# Mutating a minibinder against a DUF222 domain-containing protein

The target was a DUF222 domain-containing protein from Nocardiaceae.

Target sequence: MAAPVVSLDALITAAREENRHAARKIAACYDFHLACIAQDAKHRQYSRYGRTEMALALSCSATVAEAYVSVGVALHTRLPLLKTAFEAGDIDLPRVTHSPTEP

Starting binder: SEYEKEKEEIKEEGKRFAEQFKEFIKENPDPAPEMEAFLEEFEAYFKEVKETLAKGASPPQMSAHFDAFRLFADLLNR

Folding the sequences together gives this model.
């Protein structure tokens, strides 16, 4: 048995697991967004600022939280085929920056 | 202003992505059926995003749409 073959399987598996977790994070952001919408319909609006709460929970900026929600909305409402590939772990979540800073 | 600068950068990035997408279509005139389905759903989404930009969507909203575009670009590179 060639050692490189075993190493490649572990790498592929780890990368897919990481991608699946990223997809779960986006889905959770989307679900939280839907919950905020439901509360807004009931309470007339203040819950739609759940981006701040999401940002705190994820230790990210409000801009990044908004990005995650918008990706989730696009995947769930406009891009069902892409969503399926993303949830399967086939696609990396791109690094979402909070500024246009280059490396 | 910082907000106006960010809006201008958003418009420029949208133009660049539109050009990249058009070039991809030209270089792939006969895509596999699964890829064709992805392209069709993305074209519909891209049209909707263009309309949102025309209405003055906020920079964070537009930046998030571009993140979804980058997911699509990653799919195309598989």
């Amino acid at each position: 048995m060639a050692a490189p073959v075993v190493s490649l399987d572990a790498l592929i598996t780890a990368a897919r697991e990481e991608n699946r977790h990223a997809a779960r994070k986006i889905a959770a952001c989307y679900d939280f967004h839907l919950a905020c919408i439901a509360q807004d319909a009931k309470h007339r609006q203040y819950s739609r600022y759940g981006r701040t709460e999401m940002a705190l929970a994820l230790s990210c900026s409000a801009t990044v939280a908004e990005a995650y929600v918008s990706v989730g909305v696009a995947l769930h409402t406009r891009l069902p085929l892409l969503k399926t590939a993303f949830e399967a772990g086939d696609i990396d979540l791109p690094r979402v920056t909070h500024s246009p800073t280059e490396p | 202003s910082e907000y106006e600068k960010e809006k201008e950068e958003i418009k420029e990035e949208g133009k660049r992505f539109a050009e990249q997408f058009k070039e991809f279509i030209k270089e792939n005139p006969d895509p596999a059926p699964e890829m064709e389905a992805f392209l069709e759903e993305f074209e519909a989404y891209f049209k909707e995003v263009k309309e949102t930009l025309a209405k003055g969507a906020s920079p964070p909203q537009m930046s998030a749409h571009f993140d979804a575009f980058r997911l699509f670009a990653d799919l195309l590179n598989r």

All structures and binding effects here are computed predictions, not measurements.

## Round 1: Pro60Lys/Leu71Thr

Both mutations fell in binder helix 3, whose contacts were unknown because the starting design could not be placed reliably on the target. With Pro60Lys/Leu71Thr, predicted binding was looser, so the starting design remained the template for further mutations. The variant's placement was uncertain too, leaving no structural explanation.

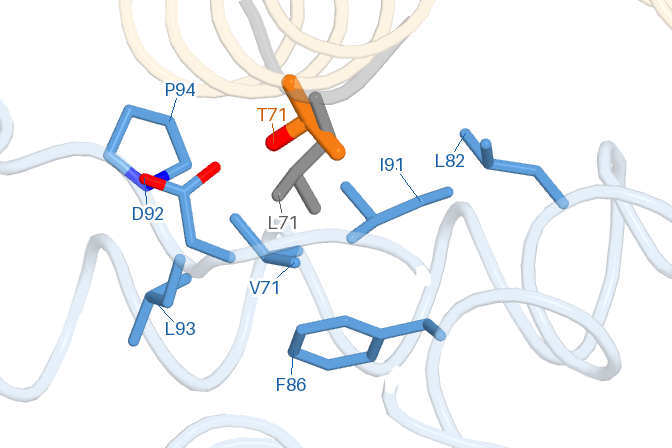
Leu71Thr near target Leu82, Phe86, Ile91 and Pro94, with the old side chain gray, the new one orange and target residues blue. Each close-up shows one of several predicted models, with close polar atoms joined by dashes; a bond that most other predictions lack is treated as absent in the text.

## Round 2: Tyr45Arg

Binder Tyr45, in helix 2 and without assignable partners, became arginine. The complex was expected to be less stable, and the template stayed. A charge had replaced an aromatic ring, but no dependable contacts showed why that mattered.

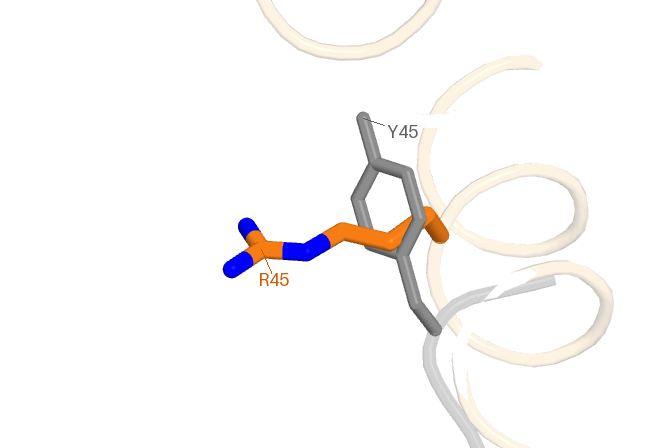
Tyr45Arg, with the old binder overlaid on the new pose and no target residue close enough to draw.

## Round 3: Glu41Gln/Phe42Glu

This pair shifted a negative charge one position along binder helix 2 and removed a ring, at sites with undefined contacts. The modelled interface came out less stable, and neither mutation was kept. With the binding mode unresolved, the cause remained open.

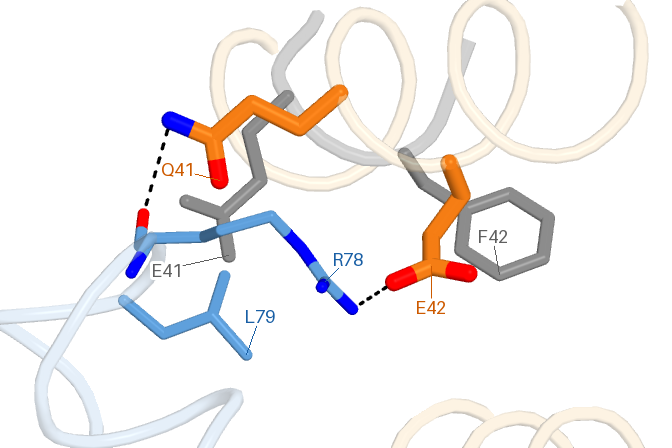
Glu41Gln/Phe42Glu near target Arg78 and Leu79, with the old binder overlaid on the new pose.

## Round 4: Glu41Ile/Asp74Trp

Two binder acids with no established partners, in helices 2 and 3, became hydrophobic. The variant was predicted to grip more loosely than the template and was dropped. Its position was again too uncertain to interpret.

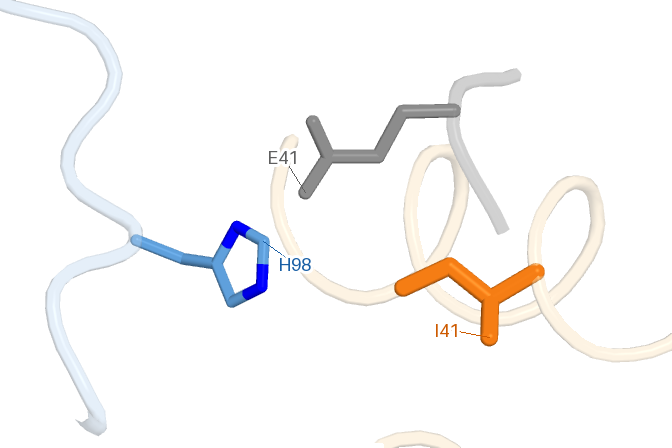
Glu41Ile near target His98, with the old binder overlaid on the new pose.

## Round 5: Pro60Ala/Asp74Gln

Binder Pro60 and Asp74, both in helix 3 with unknown contacts, became alanine and glutamine. Computed binding was tighter, and this variant became the template.

The binder now had a defined position. Its Gln74 lay against target Ile91 and hydrogen-bonded to both backbone and side chain of target Asp92, while Ala60 made no persistent contact. A longer, neutral amide plausibly suited that acidic loop better than aspartate, and losing proline may have helped the helix. The two contributions could not be separated.

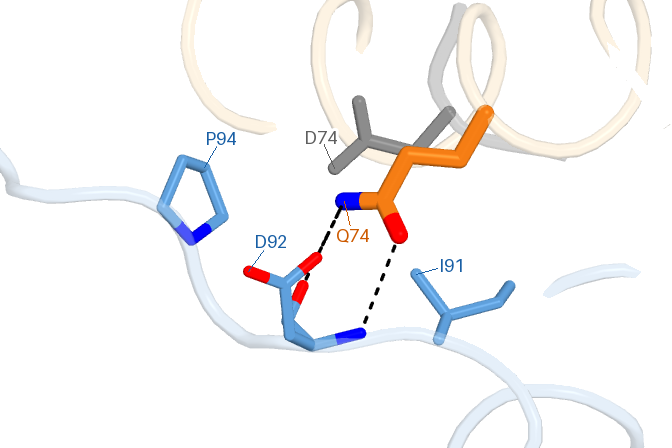
Asp74Gln with target Ile91, Asp92 and Pro94.

## Round 6: Phe42Leu/Ala64Leu

Leucine replaced binder Phe42, which grazed target Leu79, and Ala64 in helix 3, which grazed target Ser70. The resulting complex was predicted to be less stable, and the template stood. The variant could not be placed reliably; crowding at position 64 or poorer packing at 42 might have been responsible.

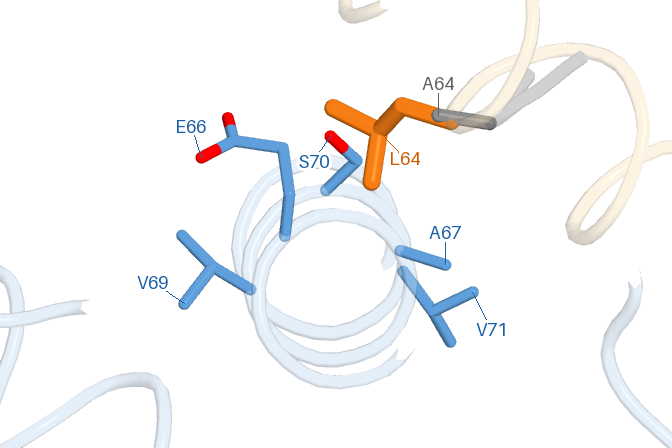
Ala64Leu overlaid on the template pose, near target Ala67, Ser70 and Val71.

## Round 7: Glu41Phe

Binder Glu41 rested against target Leu79, Pro80 and Leu81 and hydrogen-bonded to the backbone of Leu81 and Leu82. After Glu41Phe, the modelled interface was far less stable, and the mutation was discarded. No clear binding mode survived, probably because a phenyl ring cannot replace a carboxylate's hydrogen bonds.

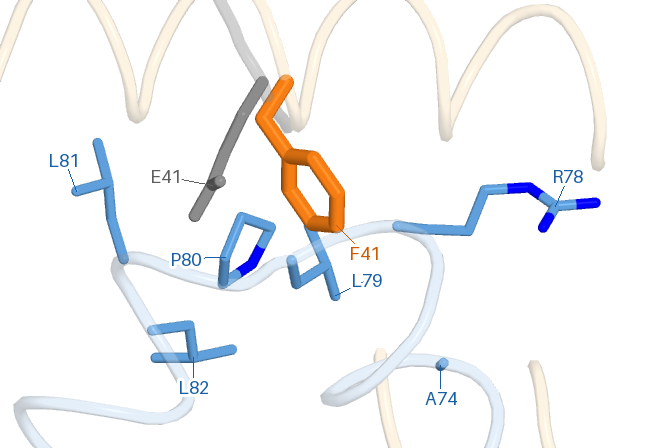
Glu41Phe overlaid on the template pose, near target Leu79, Pro80, Leu81 and Leu82.

## Round 8: Glu41Lys/Arg78Lys

Lysine replaced both the backbone-bonding Glu41 and the binder's terminal Arg78, which brushed target Asp90. The expected grip was much looser than the template's, and the pair was rejected. New contacts were unclear. Lysine cannot accept hydrogen bonds as glutamate does, which fitted round 7, although the second mutation may have contributed.

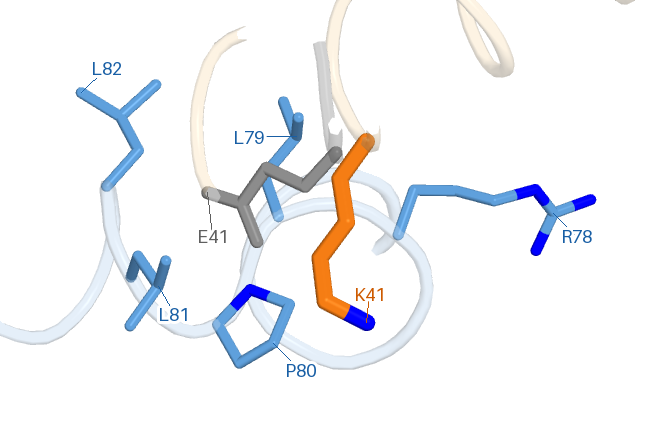
Glu41Lys overlaid on the template pose, beside target Arg78 through Leu82.

## Round 9: Ala37Phe/Ala60Leu

Two binder alanines were enlarged: Ala37 in helix 2, in light contact with target Leu81, and Ala60, which had no regular partner. Predicted binding was far looser, so both alanines stayed. Added bulk may have hindered the approach, but the uncertain placement could not confirm it.

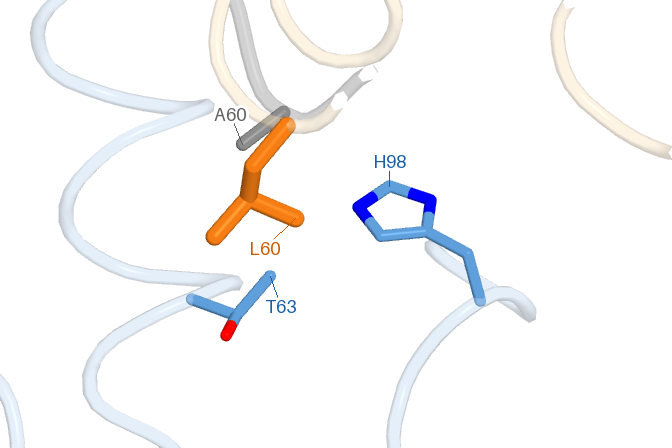
Ala60Leu with target Thr63 and His98.

## Round 10: Phe72Leu

Binder Phe72, in helix 3, only just reached target Leu82. With leucine there, the complex was computed to be much less stable, and phenylalanine was retained. The defined binding mode vanished, which so slight a contact hardly explained. Perhaps the ring also braced the binder's own helices.

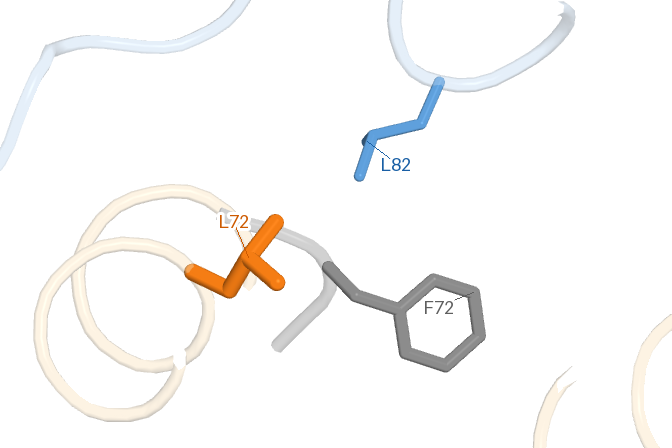
Phe72Leu overlaid on the template pose, beside target Leu82.

## Round 11: Phe42Leu/Gln74Tyr

Binder Phe42 skimmed target Leu79, while Gln74 engaged target Ile91 and Asp92. The interface after Phe42Leu/Gln74Tyr was predicted to be far less stable, and the template was unchanged. No trustworthy contacts emerged. Tyrosine may have failed to reproduce the amide's hydrogen bonds, though Phe42Leu could have shared the blame.

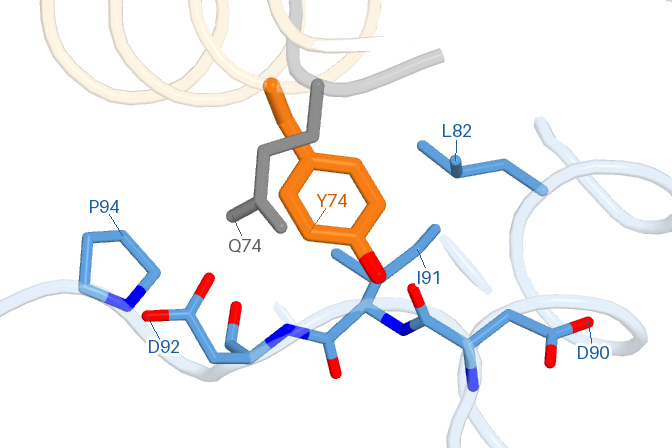
Gln74Tyr overlaid on the template pose, near target Asp90, Ile91, Asp92 and Pro94.

## Round 12: Phe38Leu/Gln74Tyr

The same replacement of Gln74 came with a mutation of binder Phe38, which leaned on target Leu81 from helix 2. The modelled grip was looser than the template's, and the pair was set aside. Placement was again unreliable. Both Tyr74 variants had lost ground, but each also lacked a phenylalanine, so tyrosine's own effect remained uncertain.

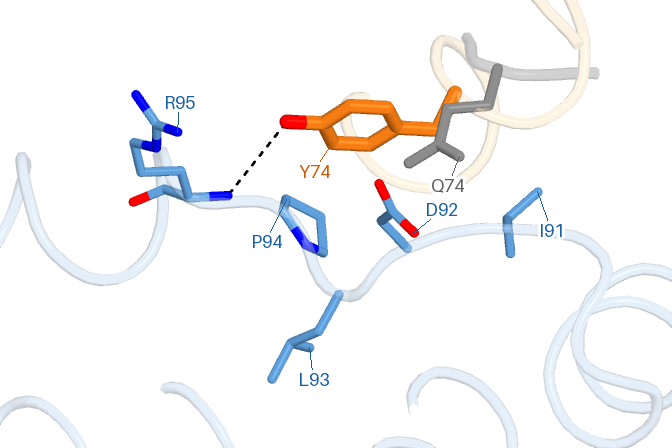
Gln74Tyr with target Ile91 through Arg95.

## Round 13: Ala60Gly

Binder Ala60, with no lasting target contact, lost its methyl group. Predicted binding was about the same, and the template kept alanine. Glycine found no steady partner either, suggesting that the methyl contributed little in this template.

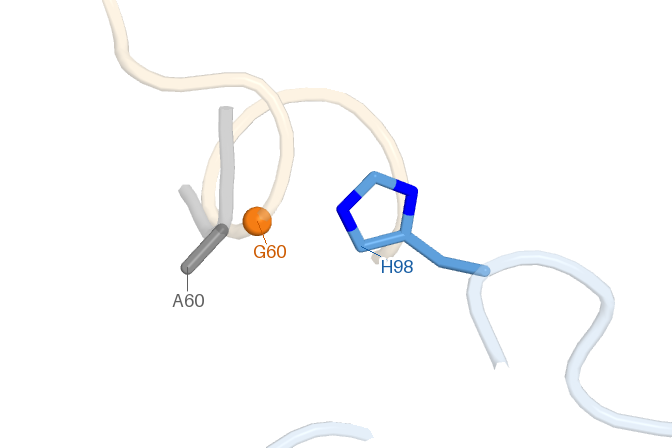
Ala60Gly with target His98.

## Round 14: Ala37Asp/Glu41Val

Both binder residues met target Leu81, Ala37 glancingly and Glu41 through packing and a backbone hydrogen bond. With Ala37Asp/Glu41Val, the complex was expected to be far less stable, and neither was adopted. The binding mode became indistinct. Lost hydrogen bonds were again a likely cause, though a new charge beside leucine might also have hurt.

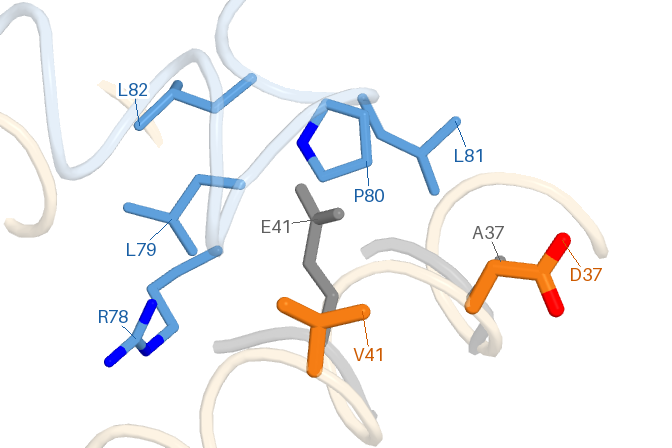
Ala37Asp/Glu41Val overlaid on the template pose, beside target Arg78 through Leu82.

## Round 15: Tyr45Arg

This mutation recurred in a template where binder Tyr45 lay against target Arg78 and Leu79. The computed interface was much less stable, so tyrosine stayed. Arginine's contacts could not be assigned, but it plausibly sacrificed aromatic packing and repelled target Arg78.

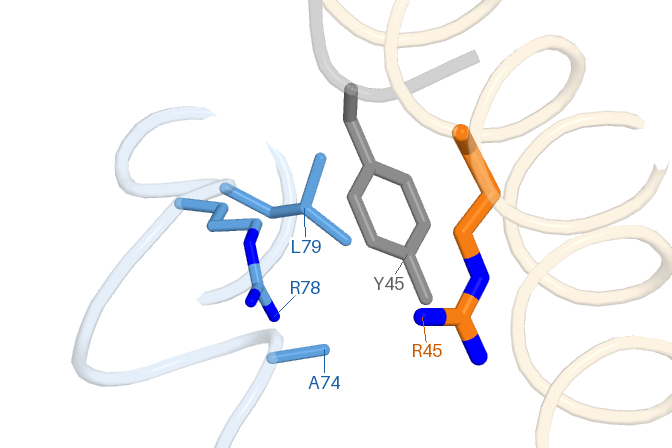
Tyr45Arg with target Ala74, Arg78 and Leu79.

## Round 16: Tyr45Gln/Leu71Ser

Smaller polar residues replaced binder Tyr45, beside target Arg78 and Leu79, and binder Leu71, nestled among target Leu75, Ile91 and Pro94. The variant was predicted to hold far more loosely than the template and was dropped. It had no well-defined position, probably because both helices had lost hydrophobic contact surface.

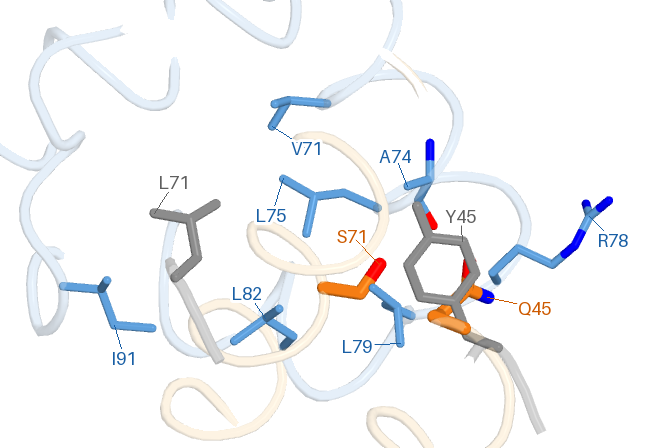
Tyr45Gln/Leu71Ser overlaid on the template pose, near target Leu75, Arg78, Leu79 and Ile91.

## Round 17: Asp67Ile

Binder Asp67, in helix 3, sat against target Val71. With isoleucine there, predicted binding was far tighter, and the variant became the template.

Ile67 contacted target Tyr68, Val71, Pro94 and Val96, a largely nonpolar patch where burying a carboxylate had probably been costly. The interface also shifted elsewhere. Binder Ala60 now met target Glu66, and binder Phe72 settled against target Leu79 and Leu82. Meanwhile, binder Tyr45 lost touch with target Arg78, as did binder Leu71 with target Leu75.

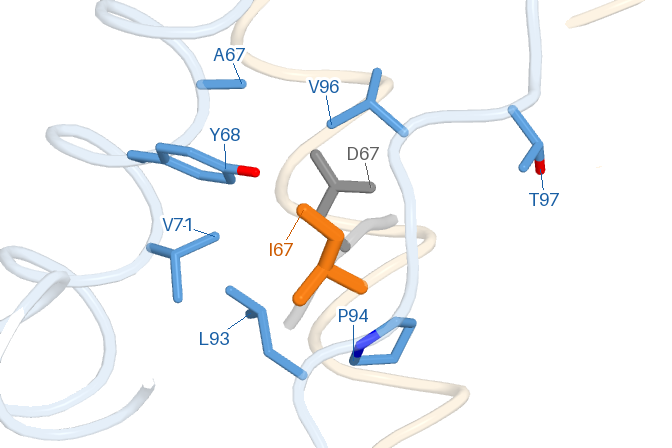
Asp67Ile with target Tyr68, Val71, Pro94 and Val96.

## Round 18: Phe17Ile/Ala68Leu

Binder Phe17, in helix 1, had no consistent target contact, and Ala68, in helix 3, merely brushed target Leu82. With Phe17Ile/Ala68Leu, the complex was predicted to be much more stable, and both were carried forward.

Ile17 still lacked a steady partner, whereas Leu68 fitted against target Val71, Leu75 and Leu79. Better filling of that hydrophobic surface was a plausible reason, but an effect of Ile17 on the binder's fold could not be excluded.

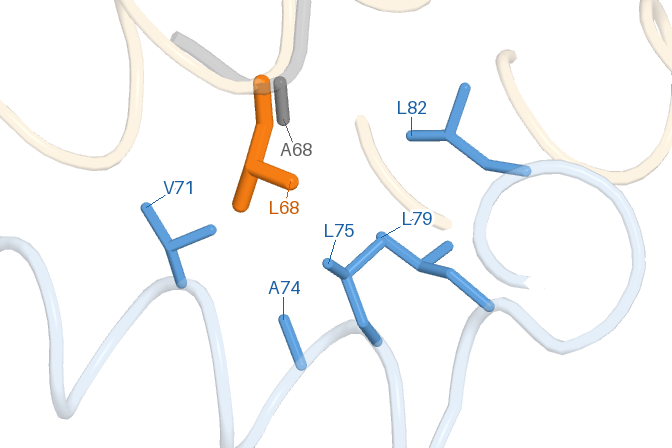
Ala68Leu with target Val71, Leu75, Leu79 and Leu82.

## The final design and the target's preferences

The best design carried Phe17Ile/Pro60Ala/Asp67Ile/Ala68Leu/Asp74Gln. It ranked far above the start, with a confidently predicted interface.

Final binder: SEYEKEKEEIKEEGKRIAEQFKEFIKENPDPAPEMEAFLEEFEAYFKEVKETLAKGASPAQMSAHFILFRLFAQLLNR

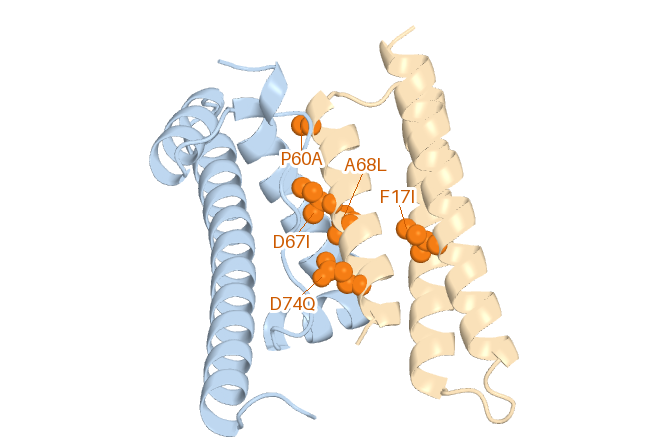
The final complex, with the target pale blue, the binder pale orange and side chains that differ from the start as orange spheres.

The predictions favored a hydrophobic face on binder helix 3. Ile67 and Leu68 covered the surface around target Val71, while binder Leu71, Phe72 and Leu75 together covered target Leu79, Leu82, Phe86, Ile91 and Pro94. From helix 2, the aromatic Phe38 and Tyr45 met target Leu81 and Leu79, respectively.

Around that core, the models favored polar groups with specific partners: binder Glu41 for the backbone of target Leu81 and Leu82, and a neutral amide, Gln74, for target Asp92. Salt bridges joined binder Glu48 to target Arg78 and binder Arg78 to target Asp90, though neither was tested alone.

The predictions argued against an acid at binder position 67, arginine at 45, and giving up Glu41 or the Phe72 ring. Less directly, paired mutations cautioned against small polar residues at 71, tyrosine at 74, extra bulk at 37, 60 or 64, and losing the rings at 38 or 42.